User: I am looking at a 66-residue minibinder against arabinose 5-phosphate isomerase KdsD from Gammaproteobacteria.

Target sequence: MLARDIMVRDVVCVDMDTRLTEVIHIMEEKGFHHLPVLENDVLVGIISDRDLLRIISPFIGSVSEQSRDKETLNHAAHQVMTRQPLTVKEHSSIEEVISWMGKVAISCMPVVDAENHVVGIISWRDLIHNATY

Starting design: SYVDAFQKLLNQYEAGGDPEVIAGYSLFLFYSYKKYGEPRMSEKNRREIRRILKRLFGKLLKKFRY

Modelled complex:
Amino acid sequence: MLARDIMVRDVVCVDMDTRLTEVIHIMEEKGFHHLPVLENDVLVGIISDRDLLRIISPFIGSVSEQSRDKETLNHAAHQVMTRQPLTVKEHSSIEEVISWMGKVAISCMPVVDAENHVVGIISWRDLIHNATY
Amino acid sequence: SYVDAFQKLLNQYEAGGDPEVIAGYSLFLFYSYKKYGEPRMSEKNRREIRRILKRLFGKLLKKFRY
Repeated sequence: MLARDIMVRDVVCVDMDTRLTEVIHIMEEKGFHHLPVLENDVLVGIISDRDLLRIISPFIGSVSEQSRDKETLNHAAHQVMTRQPLTVKEHSSIEEVISWMGKVAISCMPVVDAENHVVGIISWRDLIHNATY
Repeated sequence: SYVDAFQKLLNQYEAGGDPEVIAGYSLFLFYSYKKYGEPRMSEKNRREIRRILKRLFGKLLKKFRY
């Protein structure tokens, strides 16, 4: 079984300059936990909803804190993204994908072509969905 | 044994363990089981593993939102 056999192909990506407000909106509206970040159609990073929750701060509740949260949400994707995300290719085996996820404790990997364009994405959810037992 | 290992993972999940960590271990163990364990295992134990996996993977897939 190869990455192309189980990957999500309709991948929504964002640009480096996309505001966090829009990133959060896309994640909530579409139900995505991760968004690849592109520069000139090339993969440069990834953002997760877990990372965004840590940035927004649990101290929300005052006018001063609300104003700071609005400033944070006006930051760009490149300011918060994980750079140089690990990727796999369409012909990568599922065993290889699982091995990488375990080694670096990540839950999601973009699938890229030879030009580093995103052609799919694989998460733990996708792997479990396609497990046959 | 694989049966015990999968049961421990399910127990850890039900005890409030981190779903991403448990998902990772569960998938790693599952592919090890499919390659090395399942071909040599009794039908009874394969059925028990399938029952445990249905519960464990079912719960992991539901974890996504509250």

How does the binder sit on the target?

Advisor: It uses its second and third helices. On helix 2, Ala23 and Leu27 lie against the target's Trp124, Phe28 and Tyr31 meet its Ile98, and Phe30 covers its loop from Ala131 to Tyr133. Helix 3 gathers around the target's Tyr133 and Ile128. The binder's Asp18 and Glu20 form salt bridges with the target's Arg50.

All structures and effects here are computed predictions, with no confirmation by experiment.

User: Does L60F weaken or strengthen the binder's grip?

Advisor: It weakens the predicted grip. Leu60, on helix 3, rests against the target's Ile128. Phenylalanine is also hydrophobic, but its rigid ring may fit poorly there. The mutant has no reliable modelled placement to check that against, and the start remains the working design.

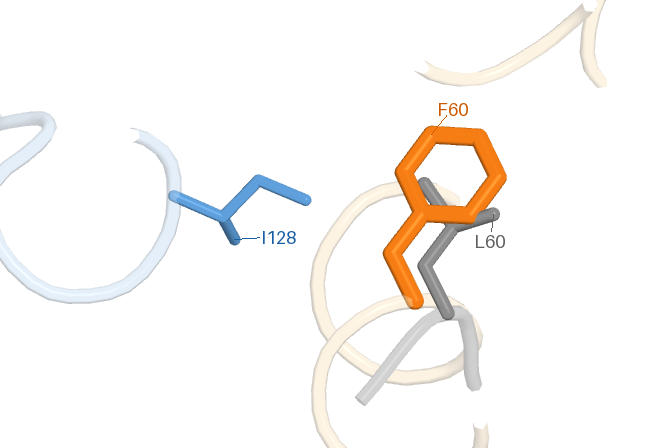
L60F beside the target's Ile128, with the old side chain gray, the new one orange and the target blue. Each close-up shows one of several predicted models, with close polar atoms joined by dashes; the text counts only contacts that most of the models share.

User: Is L53M an upgrade?

Advisor: No, a predicted downgrade. Leu53 is one of the helix 3 residues around the target's Tyr133. Methionine is longer and more flexible, so it may support that ring less well, though the mutant's position on the target is uncertain.

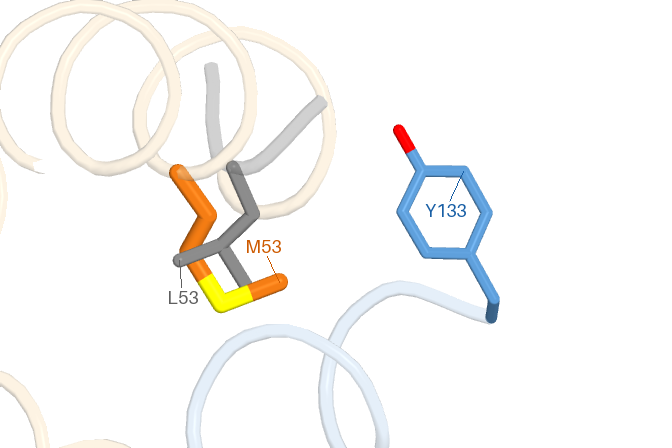
L53M beside the target's Tyr133.

User: Characterise the effect of F30I on binding.

Advisor: Unfavourable: predicted binding suffers. From helix 2, Phe30 spans the target's Ala131, Thr132 and Tyr133. The smaller, branched isoleucine probably cannot cover the same stretch, but there is no trustworthy pose from which to read its contacts.

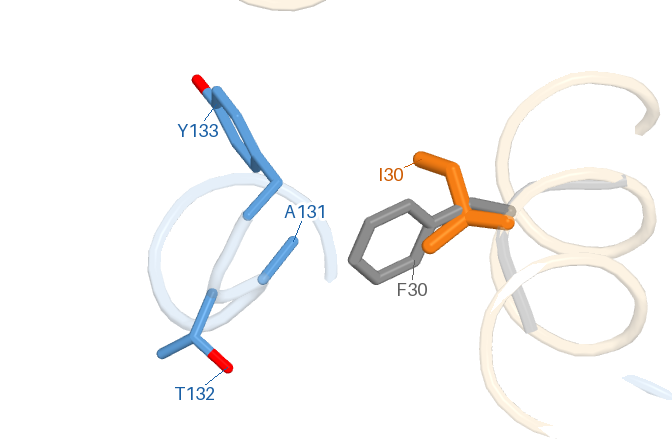
F30I laid onto the earlier design's pose, with the target's Ala131, Thr132 and Tyr133.

User: Is the L27A mutant a stronger binder?

Advisor: No, it is predicted to bind about as well. Leu27, on helix 2, touches the target's Trp124, Leu127 and Ile128, and alanine keeps all but Leu127. The binder's Tyr31 takes up that contact and hydrogen-bonds to the Leu127 backbone, which may compensate, although Phe30 loses the target's Thr132 and Leu60 loses its Ile128. The working design keeps leucine.

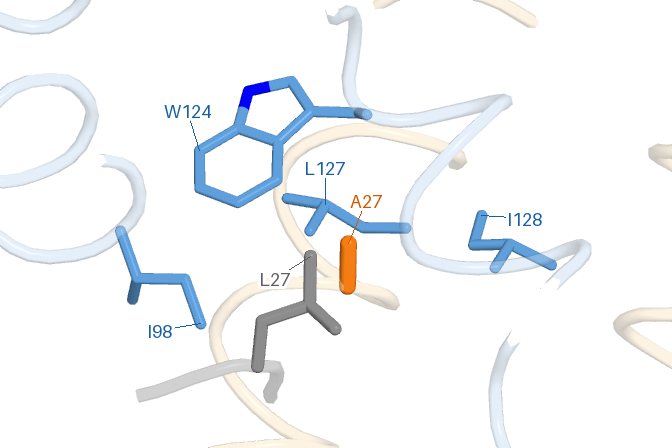
L27A among the target's Ile98, Trp124, Leu127 and Ile128.

User: Does R65S loosen or tighten the grip?

Advisor: It tightens it in the prediction, and this mutant becomes the working design. Arg65, in the binder's terminal loop, only grazes the target's Gly31 and His33, and serine just brushes its Arg125. The benefit may arise elsewhere: the binder's Phe64 now meets the target's Ile128, and Glu20 meets its Trp124 while giving up the salt bridge to its Arg50. A small side chain may let the binder settle differently.

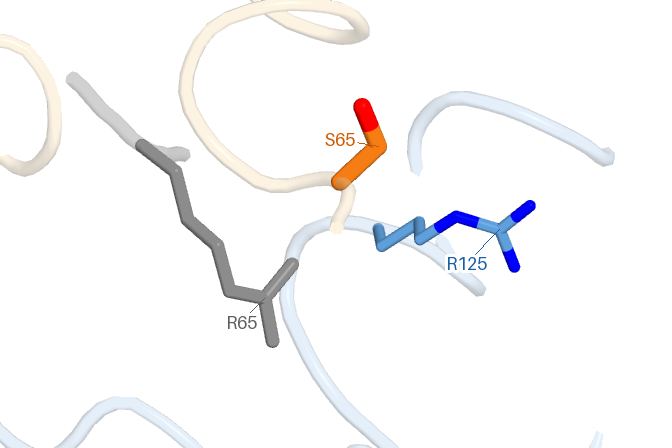
R65S near the target's Arg125, with the old binder laid onto the new pose.

User: Is L53I an upgrade on that?

Advisor: No, a large predicted downgrade. Leu53 leans on the target's Tyr133, whereas the mutant cannot be placed with confidence. Isoleucine has the same size but branches closer to the backbone. Since methionine also loses ground here, leucine's shape seems to matter beyond its hydrophobicity.

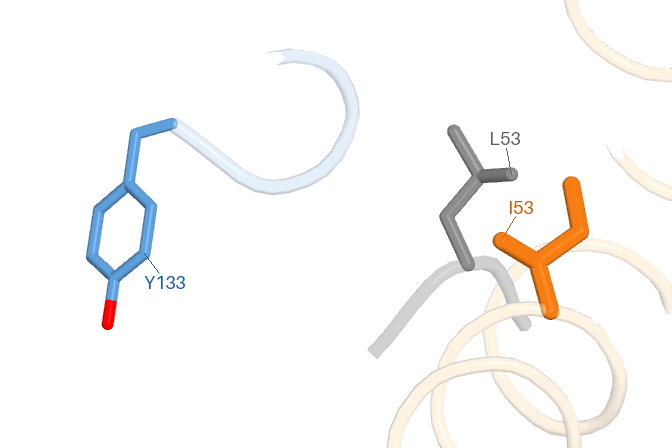
L53I next to the target's Tyr133.

User: What is the effect of G24Y on binding?

Advisor: Favourable: modelled binding improves. Gly24, on helix 2, has no side chain and hardly reaches the target's Ile98 and Trp124. Tyrosine lies against both and against the target's Gly102, plausibly filling an empty space. Replacing glycine may also steady the helix. G24Y joins R65S in the working design.

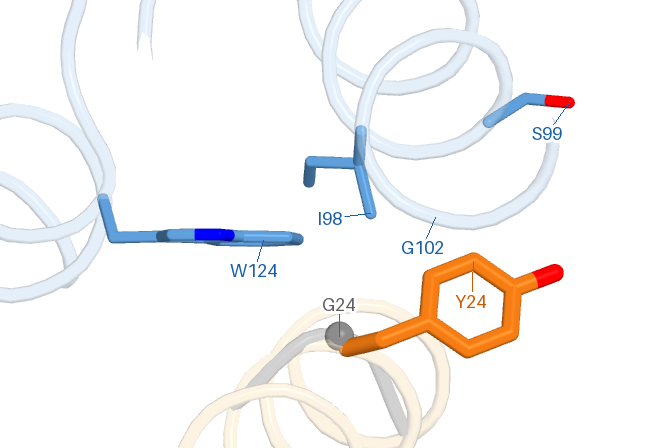
G24Y with the target's Ile98, Ser99, Gly102 and Trp124.

User: In this background, does L27A make a stronger binder?

Advisor: No, it is predicted to be far weaker. Leu27 now touches the target's Ile98, Trp124, Leu127 and Ile128, and alanine retains only Trp124. The binder's Glu20 and Phe64 also lose that tryptophan, and new hydrogen bonds from Tyr31 and Lys34 to the target's backbone apparently cannot make up for it. A mutation that is neutral in one design can be costly in a close relative.

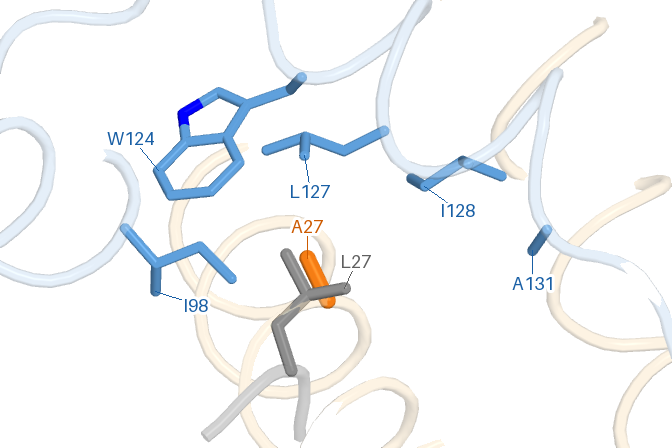
L27A with the target's Ile98, Trp124, Leu127, Ile128 and Ala131.

User: Does R50I in the binder weaken or strengthen its grip?

Advisor: It greatly weakens the computed grip. Both arginine and isoleucine at this helix 3 position touch the target's Tyr133. Elsewhere, Glu20 loses the target's Trp124 and Tyr31 its Glu95, while Tyr66 gains its Phe32. These shifts do not clearly explain so large a drop.

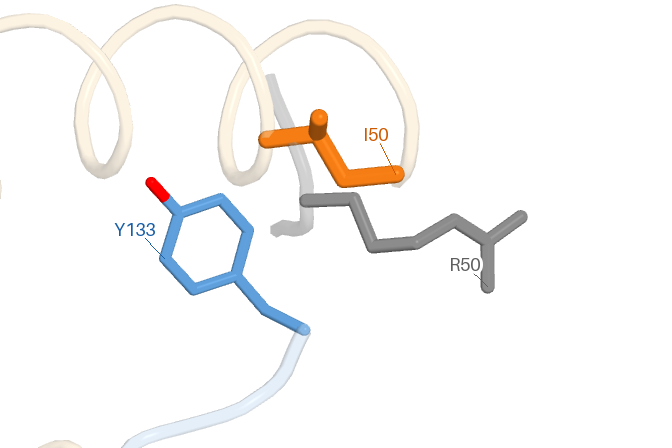
The binder's R50I beside the target's Tyr133.

User: Would Y31W be an upgrade?

Advisor: No, a steep downgrade in the prediction. Tyr31, on helix 2, sits against the target's Ile94, Glu95 and Ile98. Tryptophan merely skims Glu95, and the binder's Glu20 leaves the target's Trp124. The bulkier double ring seems unable to settle where tyrosine does.

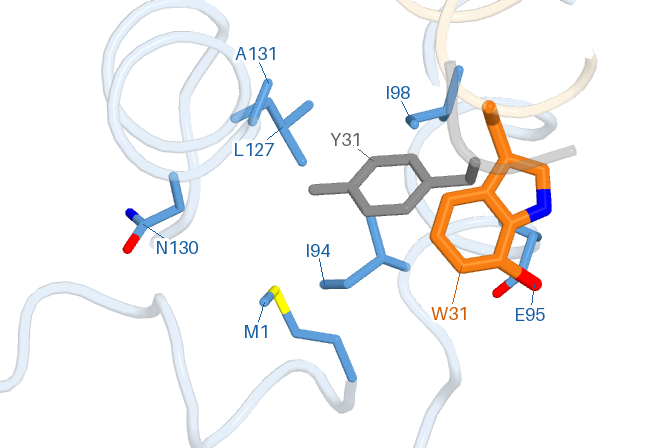
Y31W with target residues including Ile94, Glu95 and Ile98.

User: Characterise what A23M does to binding.

Advisor: Very unfavourable: predicted binding suffers badly. Ala23, on helix 2, lies against the target's Trp124. Methionine does too, but the binder's Glu20 and Tyr24 both lose that ring, and Tyr24 also leaves the target's Ile98 for its Met101 and the backbone of its Ile106. The longer side chain probably crowds its neighbours out of place.

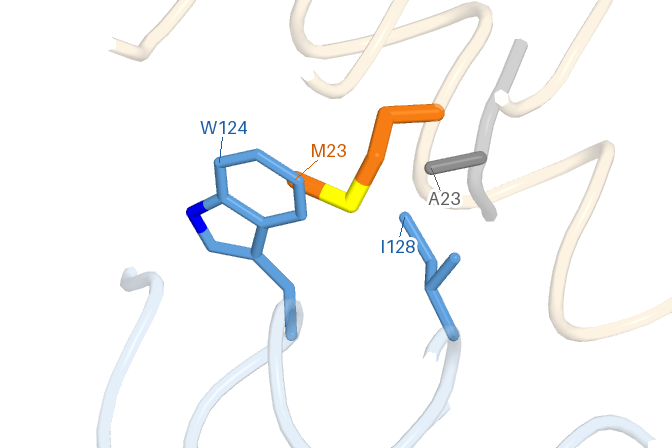
A23M beside the target's Trp124 and Ile128.

User: Is the F30K mutant a stronger binder?

Advisor: No, it is expected to be much weaker. The Phe30 ring covers the target's Ala131 to Tyr133, and the lysine mutant has no dependable placement. A flexible, charged side chain is presumably a poor substitute for a flat, nonpolar face.

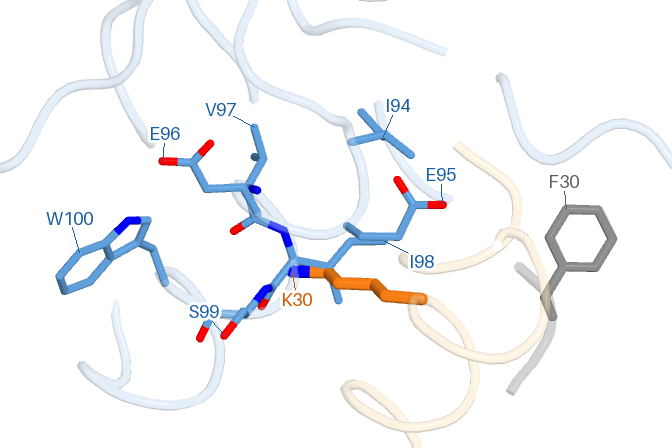
F30K laid onto the earlier design's pose, with the target's Ile94 through Trp100.

User: Does Y31M strengthen the grip or weaken it?

Advisor: It weakens the modelled grip. Methionine keeps tyrosine's contacts with the target's Glu95 and Ile98 but loses Ile94. Holding such a flexible side chain in place may carry a cost, though the contacts alone do not establish the cause.

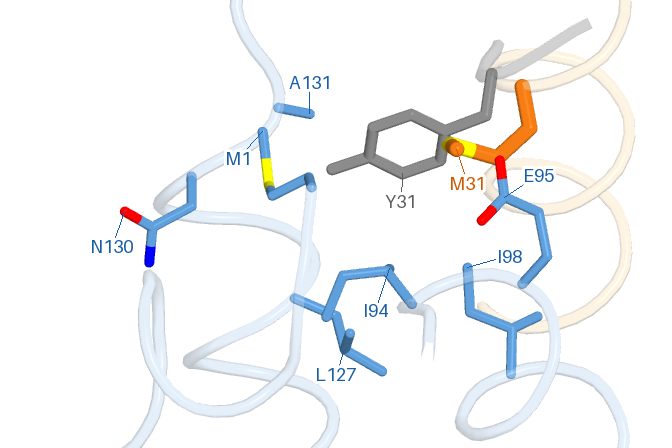
Y31M with nearby target residues, including Ile94, Glu95 and Ile98.

User: Is Y24L an upgrade?

Advisor: No, a computed downgrade. Leucine touches the target's Met101 in place of Ile98, Gly102 and Trp124, and other contacts come and go across the interface. Both glycine and leucine fare worse than tyrosine, which suggests that bridging this space takes the reach of a ring.

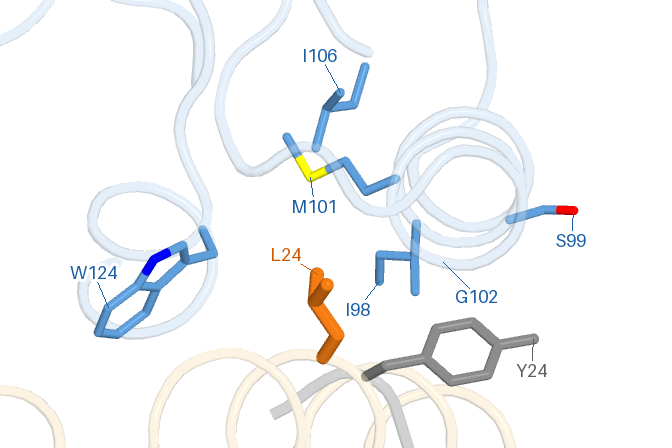
Y24L with target residues including Ile98, Met101, Gly102 and Trp124.

User: How does F30W affect binding?

Advisor: Unfavourably: predicted binding falls sharply. Tryptophan keeps the target's Ala131 and Thr132 and adds a hydrogen bond to the Thr132 backbone, but loses Tyr133. The binder's Glu20 also loses the target's Trp124, while Tyr66 gains its Phe32. With isoleucine and lysine also worse, this site appears to suit phenylalanine's particular size and shape.

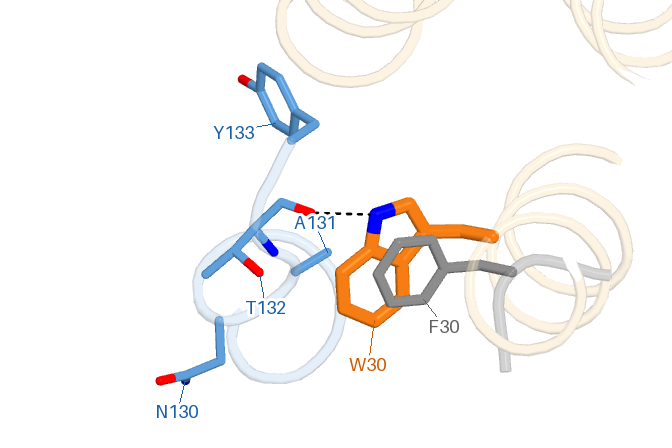
F30W against the target's Asn130, Ala131, Thr132 and Tyr133.

User: Is the Y31I mutant a stronger binder?

Advisor: No, it is predicted to bind about as well, so the working design keeps tyrosine. Isoleucine touches only the target's Glu95, giving up Ile94 and Ile98. Methionine retains more and yet loses ground, so the contacts do not explain the order at this position.

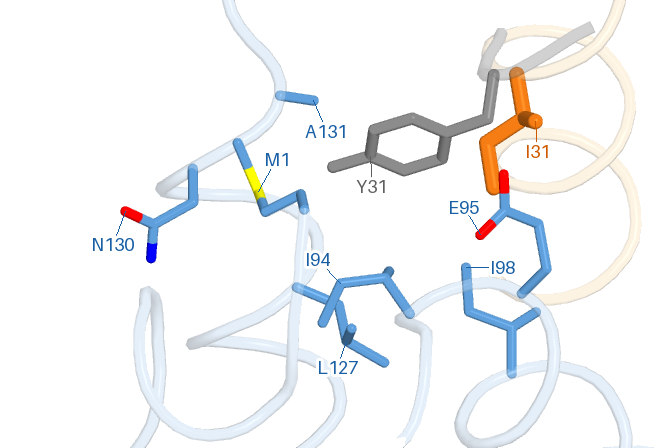
Y31I with surrounding target residues, including Ile94, Glu95 and Ile98.

User: Does F28K weaken or strengthen the grip?

Advisor: It strengthens the predicted grip and enters the working design. By this stage Phe28, on helix 2, only brushes the target's Ile98, as does lysine, and the binder's Tyr31 loses the target's Glu95. The contacts do not account for the gain. Lysine may simply suit a position at the interface's edge better than a large hydrophobic ring.

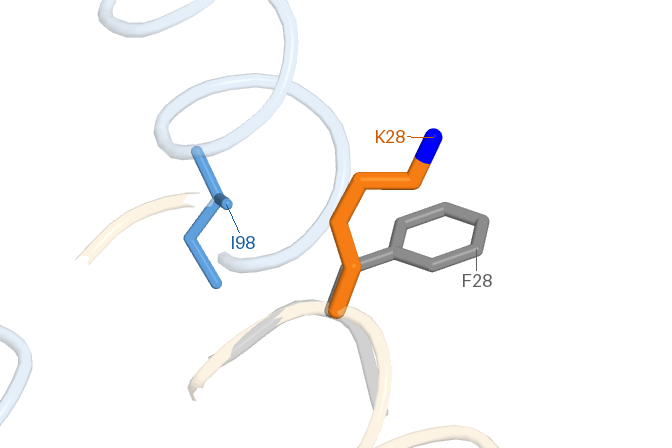
F28K near the target's Ile98.

User: Which design comes out best overall?

Advisor: The one carrying G24Y, F28K and R65S. It is predicted to bind far better than the start, and its interface is modelled with confidence.

Final design: SYVDAFQKLLNQYEAGGDPEVIAYYSLKLFYSYKKYGEPRMSEKNRREIRRILKRLFGKLLKKFSY

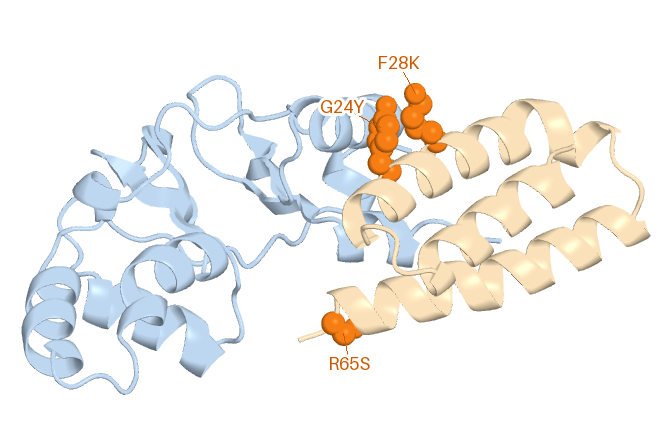
The whole final complex, with the target pale blue, the binder pale orange and the side chains from G24Y, F28K and R65S as orange spheres.

User: What does this target want from a binder?

Advisor: The predictions favour closely fitted, mostly nonpolar contact with the target's Ile98, Trp124, Ile128 and Tyr133. On the binder's helix 2, that means a small Ala23 against the tryptophan, an aromatic Tyr24 reaching the target's Gly102, Leu27 in the middle of the hydrophobic patch, and Phe30 across the target's terminal loop. Position 31 accepts tyrosine or isoleucine.

On helix 3, they favour keeping Arg50 and Leu53 beside the target's Tyr133, and Leu60 on its Ile128. The binder's Phe57, Leu61 and Phe64 also line the final interface, and Glu20 again pairs with the target's Arg50, though no mutant tests these. At the margins, the binder does better with lysine at 28 and serine at 65.

The predictions argue against a long side chain at 23, trimming Tyr24 or the Leu27 next to it, tryptophan or methionine at 31, and isoleucine, lysine or tryptophan at 30. Even swaps between hydrophobic residues are costly at 53 and 60, so they favour matching each side chain's shape to its site over simply adding hydrophobic bulk.